A binder for this site on the DUF2442 domain-containing protein from Bdellovibrionales has to cover a hydrophobic patch formed largely by helices while also satisfying the acidic side chains and exposed backbone nearby. Burying those polar groups costs energy unless they find new hydrogen-bond partners.

The target sequence: MIEGAELIEVESVVAEENQTLIVQFNNGQKKKVDLSSLLKNPPPVFAALREANEFKKVSVNPVGGIQWACGADLSAEYLLSA

The starting antibody Fv: VH: QVQLQESGPGLVKPSETLSLTCTVSGGGSSIISINWGWIRQPPGKGLEWIGSIYHFGRTDYNPSLKSRVTISVDTSKNQFSLKMNSMTAADTAVYYCARLALLYDKGSPTPLSAAFDYWGQGTLVTVSS VL: QSALTQPPSVSGAPGQRVAISCTGSSANIGAGNLVHWYQQLPRTAPKLLIYGSNKRPSGVPDRFSGSQSGTSASLVITGLQPEDEADYFCQSWDDSLNAQVFGTGTKVTVL

Computed backbone of the complex, before any changes:
Amino acid sequence: MIEGAELIEVESVVAEENQTLIVQFNNGQKKKVDLSSLLKNPPPVFAALREANEFKKVSVNPVGGIQWACGADLSAEYLLSA
Amino acid sequence: QVQLQESGPGLVKPSETLSLTCTVSGGGSSIISINWGWIRQPPGKGLEWIGSIYHFGRTDYNPSLKSRVTISVDTSKNQFSLKMNSMTAADTAVYYCARLALLYDKGSPTPLSAAFDYWGQGTLVTVSS
Amino acid sequence: QSALTQPPSVSGAPGQRVAISCTGSSANIGAGNLVHWYQQLPRTAPKLLIYGSNKRPSGVPDRFSGSQSGTSASLVITGLQPEDEADYFCQSWDDSLNAQVFGTGTKVTVL
């Protein structure tokens, strides 16, 4: 049994240039996440994020992932594996 | 928070194919970033895992059902689906869709375990002539 | 033939302690695979109650606790309440079956 096993959650997120995020996870990891491939042919709710001003409007959401003002969201699990 | 709702026919004839859809809403959970599963429960009996689909595209199926089960995702409708061929009376059950949450060891990007943290209310499927 | 076996029923009076065992094997719990627990109230869907052997999701009272050791796991309910009357299922991965497996289920009756 591994005592440290836990559900993954985002502790902080910061948007950077070139459709990139810096993400801090509750397991101690910090990761640079490149979303450019997702945003090349995005699902409709993500389309607004091609605009830099909308991409910046990212925050941690109540369920442990991230969300943008436009309504897009991504899970901690997705971000960790990206 | 996240809400899951099963939909599909409540009655299926023997040998026909069951098709169920789970519609996902609320909770800030984009279907492209989440893992999902299907579980069933025959009336008065226990729970049986049918299969799971992961955000990275992989599917896992219960080996006892694998030859007749397909799980898929429709990101444009925020839905995922179950297709089960060759239904028999033994397949009569309440079918649940659920969100699958992965557990990670500290400092590891590799998932260690998985639990079903949100469930739909279930839909009864009866297989009868 | 269930890989995870639970007693069919347990009962207790309000305020009492009940424990539910989940007996597995070297292929599942004994391999170190974590155990999760679900509560299923009458005519409702299961709800995640304990995950990662011993952790409670937000909103689950601290009178519910879990543990695992060797090839078995246990769910303990202290201060038993009438609303705890439900079916309880354990769940783990089984390396031999290559499948998620649910326990046989335990009905808790509050007397």

Every structure and change in binding described here is a prediction, with no measurement behind it. Numbering is sequential along each chain. Binder residues are marked heavy or light, and unmarked residues belong to the target. At the outset, CDR-H1 lies along D73 to S75, CDR-H3 spans E6 to I8 and E77, and the light chain meets A5 to L7. Each trial modifies the template, the best design so far.

Trial 1 makes heavy I32F, after which the predicted affinity is about the same. The CDR-H1 isoleucine sits against L38, P43, F46 and L74, and phenylalanine keeps these partners while reaching Y78. Packing against S75 and E77 is lost elsewhere, perhaps cancelling the gain. The template stays.

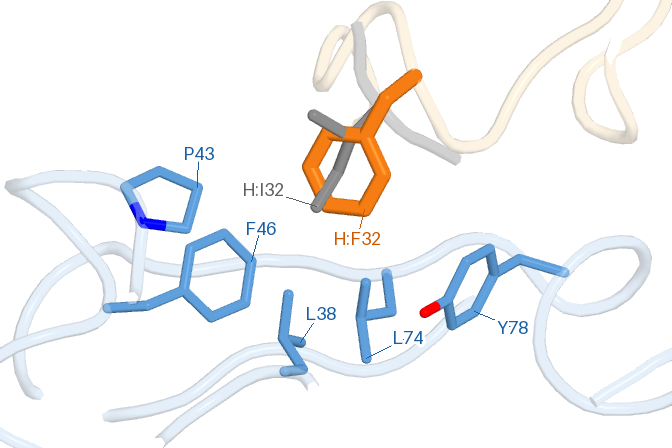
Heavy I32F, with the old side chain gray, the new one orange, and target L38, P43, F46, L74 and Y78 blue. Each close-up shows one of several predicted models, with close polar atoms joined by dashes; the text counts only contacts that most of the models share.

Given heavy I32F + R58N + L112T in trial 2, binding is expected to improve, and this becomes the template. The phenylalanine again reaches Y78, heavy 58 has no steady contact either way, and heavy 112 gives up I2 and merely grazes A5. Heavy H55 now meets E77, heavy F56 meets Y78, and the heavy D105 backbone bonds to N27. Since the phenylalanine alone was neutral, one or both companions probably matter.

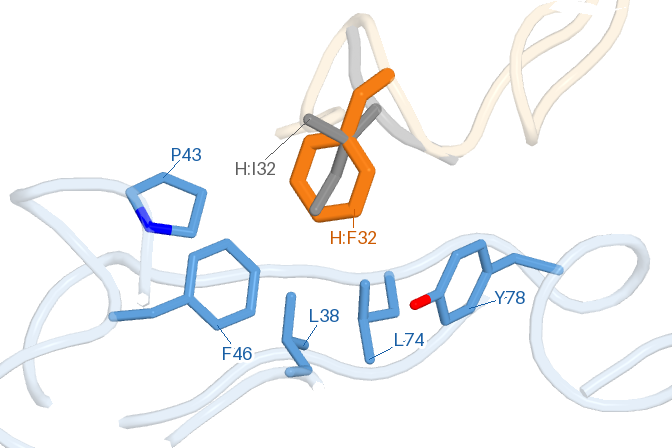
Heavy I32F among target L38, P43, F46, L74 and Y78.

The trial 3 variant, heavy S29P + L102F + Y104W + light Y51F, is predicted to be a far worse binder than the template. The old residues hydrogen-bond to D73, E77 and E6, but the new complex cannot be placed reliably. Proline removes a backbone NH and light F51 lacks the hydroxyl, both plausible costs, though neither can be singled out.

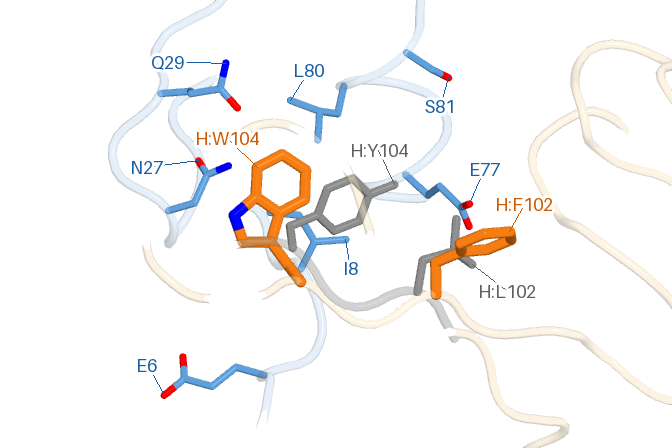
Heavy Y104W and L102F with target E6, I8, N27, E77 and L80.

Versus the template, heavy H55E + L103M + K106R in trial 4 is computed to bind far worse. Heavy H55 contacted E77, Y78 and S81, heavy L103 lay across A5 to L7, and heavy K106 brushed N27. A glutamate beside E77 could be repelled, but with no trustworthy pose that remains a guess.

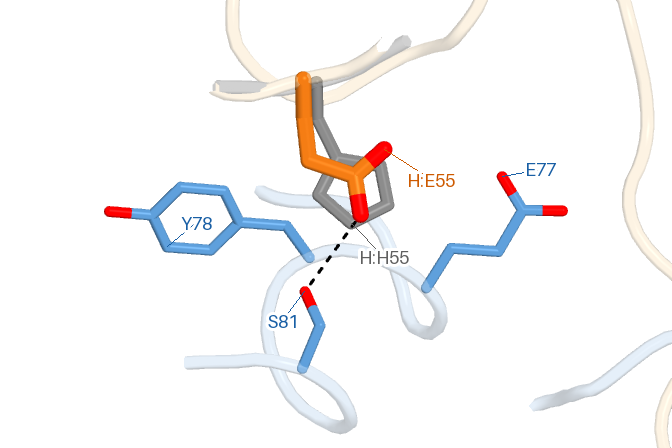
Heavy H55E with target E77, Y78 and S81.

After heavy K106N in trial 5, the predicted affinity is much lower. This CDR-H3 lysine only skims N27, and asparagine finds no lasting partner. Over in CDR-H2, heavy H55 loses E77, Y78 and S81, which suggests a shifted pose. The local contacts do not explain so large a drop.

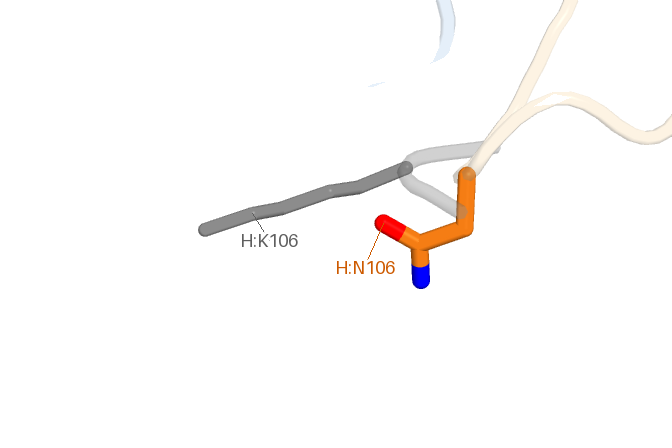
Heavy K106N, with the old binder laid onto the new pose.

Given heavy H55P in trial 6, the model expects improved binding, and the mutation joins the template. Proline keeps the Y78 contact but gives up E77 and the hydrogen bond to S81, while heavy F56 gains A82. A compact, rigid residue may seat CDR-H2 better against the helix, although the contacts alone would hardly suggest a gain.

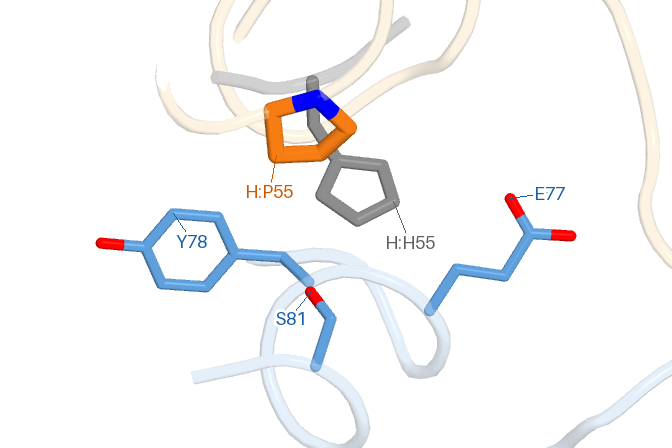
Heavy H55P beside target E77, Y78 and S81.

The heavy I34P variant of trial 7 is modelled as a much worse binder than the template. Both residues only graze S75, but heavy S30 loses a hydrogen bond to the D73 backbone, heavy N35 loses its bond to E77, and heavy F56 leaves A82. Proline may distort CDR-H1 in this background.

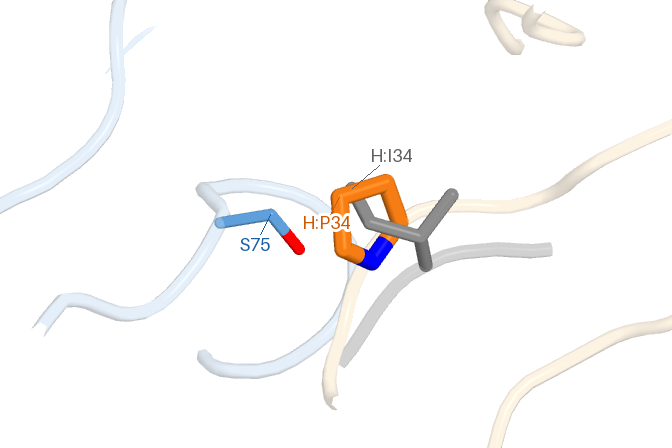
Heavy I34P next to target S75.

Versus the template, heavy S29T + F56D + L102F in trial 8 is predicted to bind far worse. Heavy 29 loses its backbone bond to D73, whereas heavy F102 retains the leucine's hold on E77. Aspartate at heavy 56 abandons Y78, S81 and A82, and heavy P55 also leaves Y78. Replacing an aromatic face with a charge is a likely cost, though it is not isolated here.

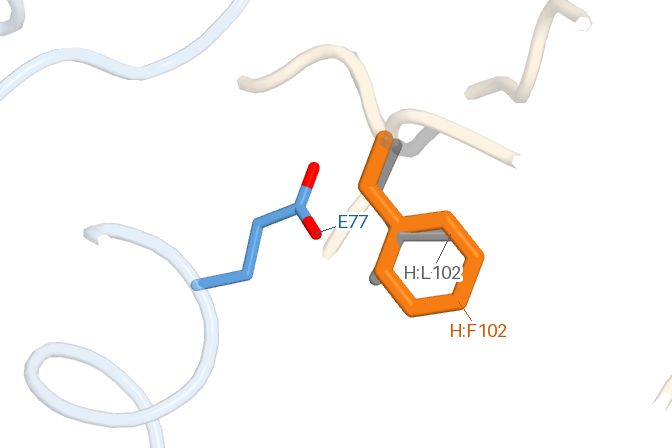
Heavy L102F beside target E77.

After heavy S108G in trial 9, the computed affinity falls sharply. The backbone bond from heavy 108 to N27 disappears, along with that from neighbouring heavy G107. Glycine could in principle make the same bond, so I suspect its extra flexibility lets this part of CDR-H3 drift.

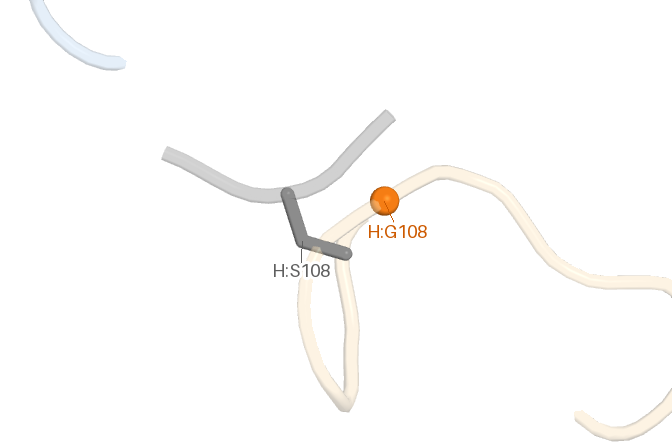
Heavy S108G, with the old binder superposed on the new pose.

Given heavy S33I + A101K + D105Q in trial 10, binding is expected to be greatly diminished. Heavy S33 fitted against L74 and Y78 and hydrogen-bonded to S75, while the other two made only glancing contacts. Isoleucine cannot replace the serine hydroxyl's bond to the S75 backbone, but the new pose is too uncertain to assign a cause.

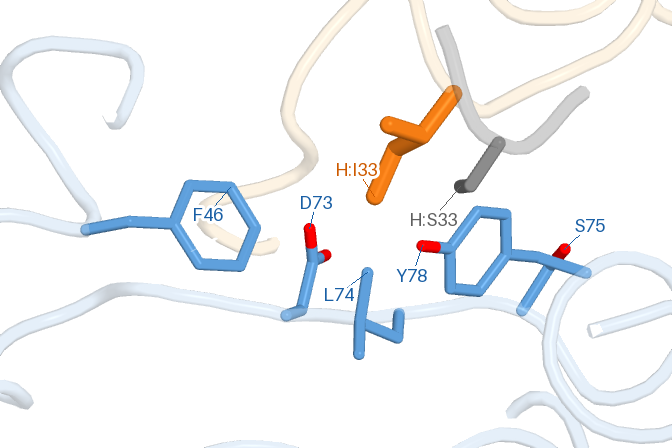
Heavy S33I with target F46, D73, L74, S75 and Y78.

The trial 11 variant, heavy G27S + S29H + L103G + light Y51E, is predicted to be a far poorer binder. Heavy S27 hardly reaches D73, and heavy H29 loses the backbone bond to it. Glycine strips away the leucine's cover of A5 to L7, and heavy Y104 loses its backbone pairing with E6. Light E51 still contacts E6 and L7 but puts like charges together. Any of these could contribute.

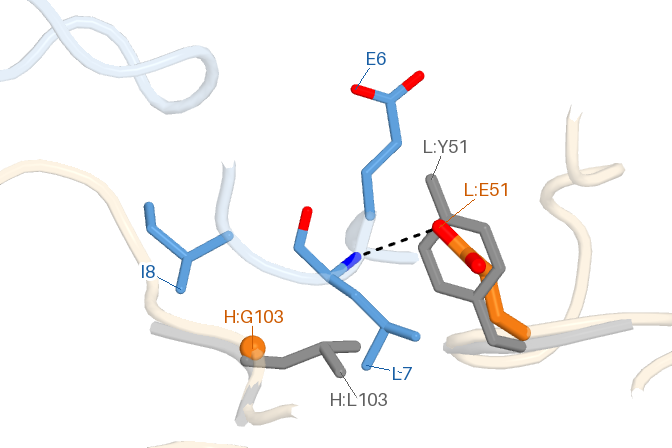
Light Y51E and heavy L103G near target E6, L7 and I8, with the old binder laid onto the new pose.

Versus the template, heavy G28F + I34P + D105G + light P57R in trial 12 is computed to bind better, and all four are carried forward. Heavy F28 gives V63 a hydrophobic partner, heavy P34 settles against S75, and heavy G105 bonds to N27 through its backbone. Light R57 has no steady contact. Heavy S29 also gains hydrogen bonds to G71 and D73. The proline that was so costly alone is evidently accommodated in this company, although no single mutation can take the credit.

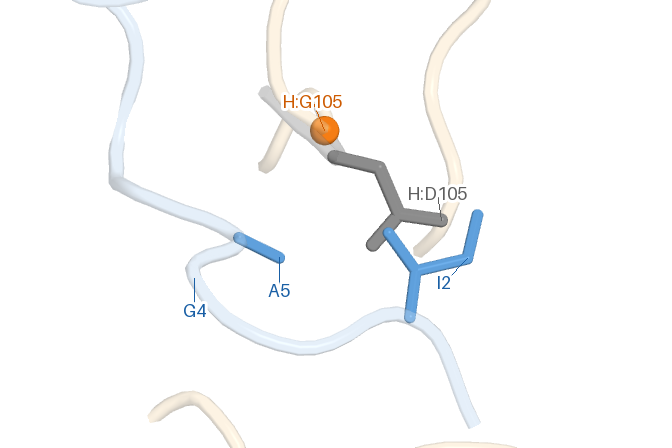
Heavy D105G with target I2, G4 and A5.

After heavy S33I + G105S + P109L in trial 13, the predicted affinity is far lower. Heavy S105 keeps the N27 bond, and heavy L109 adds packing against Q29 and L80. Heavy I33, however, loses the hydrogen bonds to S75, and both it and heavy F32 lose Y78. The damage appears to centre on CDR-H1, where a branched hydrocarbon replaces a small polar residue.

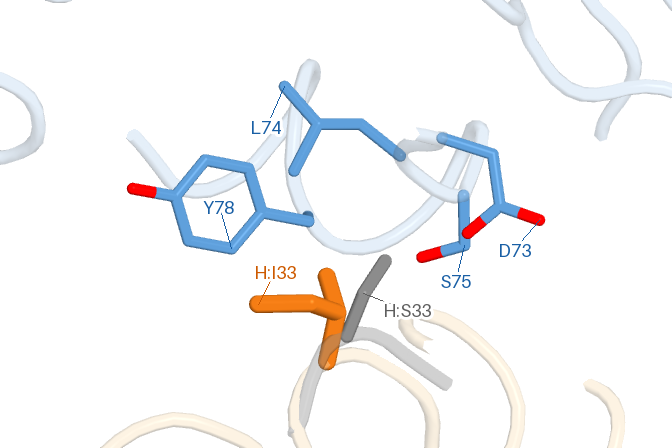
Heavy S33I among target D73, L74, S75 and Y78.

Given heavy S29K + S33P + P55S in trial 14, the model expects much weaker binding. Lysine keeps the backbone bond to D73 but not the serine's side-chain bonds. Heavy P33, with neither NH nor hydroxyl, disengages, and heavy S55 lets go of Y78. The salt bridge from heavy R99 to E77 also breaks, so the losses span all three heavy loops.

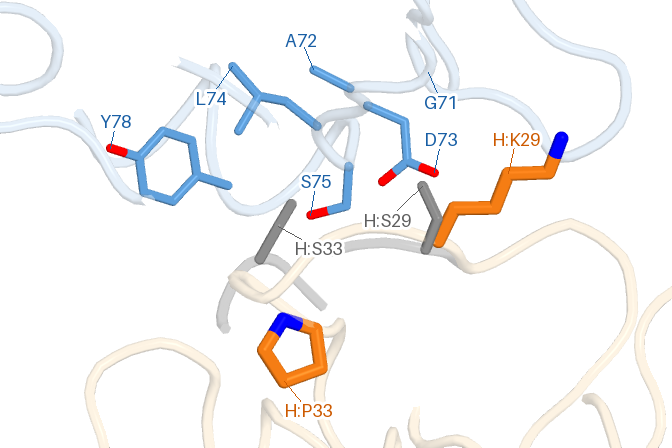
Heavy S29K and S33P along target G71 to S75 and Y78.

The heavy G105F variant of trial 15 is modelled as a far worse binder than the template. The ring finds A5, but heavy 105, G107 and S108 all lose their backbone bonds to N27, and heavy L102 loses its bond to E77. Serine preserved the N27 bond at this position, so bulk seems the likely problem.

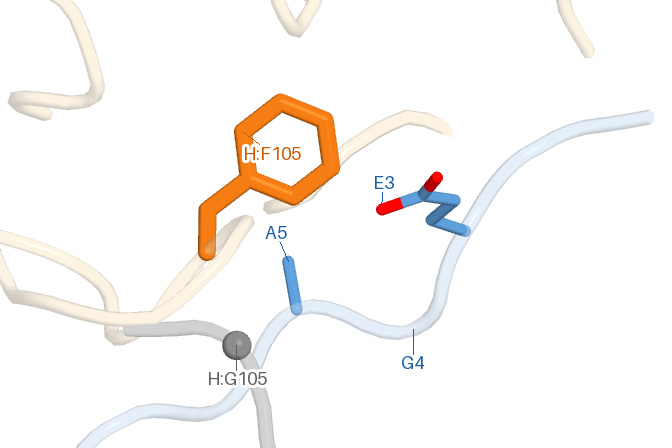
Heavy G105F near target E3, G4 and A5, with the old binder superposed on the new pose.

Versus the template, heavy G107Q in trial 16 is predicted to bind about equally well. The backbone pairing with N27 survives, and glutamine adds packing and a hydrogen bond to the target's G28. There seems to be room for a side chain but little reward, and the template keeps glycine.

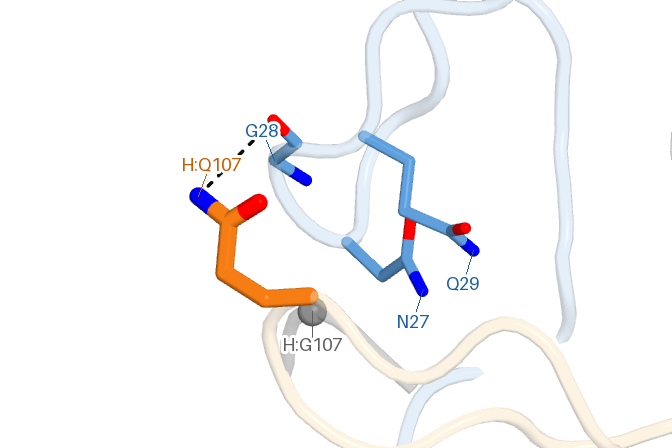
Heavy G107Q with target N27, G28 and Q29.

After heavy L102P + G107N + S108V in trial 17, the computed affinity is much lower. Proline still touches E77 but loses the backbone bonds to it and to I8. Heavy 107 and 108 leave N27 for the neighbourhood of I2, and heavy G105 releases N27 too. CDR-H3 appears to rearrange, and the valine's new packing does not make up for it.

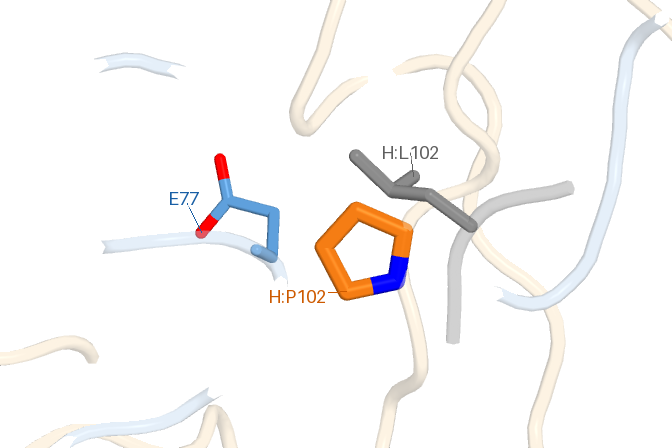
Heavy L102P beside target E77.

The best design is therefore that of trial 12, predicted to bind far better than the start, with a confidently modelled interface. It carries heavy G28F + I32F + I34P + H55P + R58N + D105G + L112T + light P57R.

Its sequence: VH: QVQLQESGPGLVKPSETLSLTCTVSGGFSSIFSPNWGWIRQPPGKGLEWIGSIYPFGNTDYNPSLKSRVTISVDTSKNQFSLKMNSMTAADTAVYYCARLALLYGKGSPTPTSAAFDYWGQGTLVTVSS VL: QSALTQPPSVSGAPGQRVAISCTGSSANIGAGNLVHWYQQLPRTAPKLLIYGSNKRRSGVPDRFSGSQSGTSASLVITGLQPEDEADYFCQSWDDSLNAQVFGTGTKVTVL

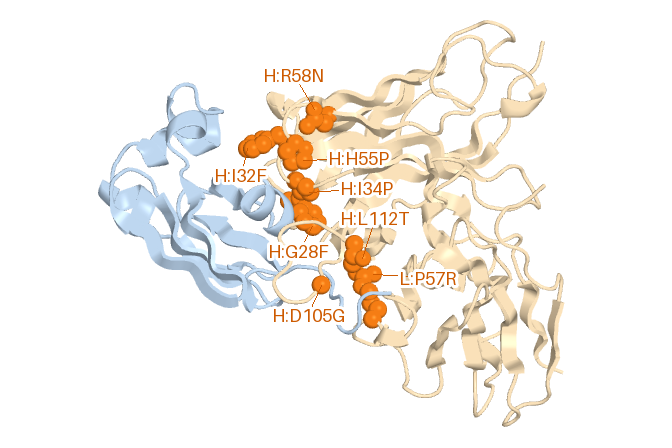
The final complex, with the target pale blue, the binder pale orange, and side chains that differ from the start as orange spheres.

The predictions favor hydrophobic contacts arranged around an intact set of hydrogen bonds. In CDR-H1, that means small hydroxyl-bearing residues at heavy 29, 30 and 33 to follow G71 to S75, phenylalanine at heavy 28 against V63, and a large nonpolar residue at heavy 32 in the patch around F46. In CDR-H2, proline at heavy 55 and an aromatic at heavy 56 cover Y78.

In CDR-H3, the favored arrangement pairs heavy R99 with E77 and lays hydrophobic heavy 102 to 104 along A5 to I8, with light Y51 and K55 alongside. Glycine at heavy 105, lysine at heavy 106 and serine at heavy 108 suit the turn that grips N27, while heavy 107 also accepts glutamine. Variants with bulk at heavy 33 or 105, acids at heavy 55, heavy 56 or light 51, or proline where the backbone bonds to the target are all predicted to bind much worse, though mostly in combinations that leave the blame shared. Above all, the predictions argue against gaining side-chain packing at the expense of the hydrogen bonds to N27, D73 and S75.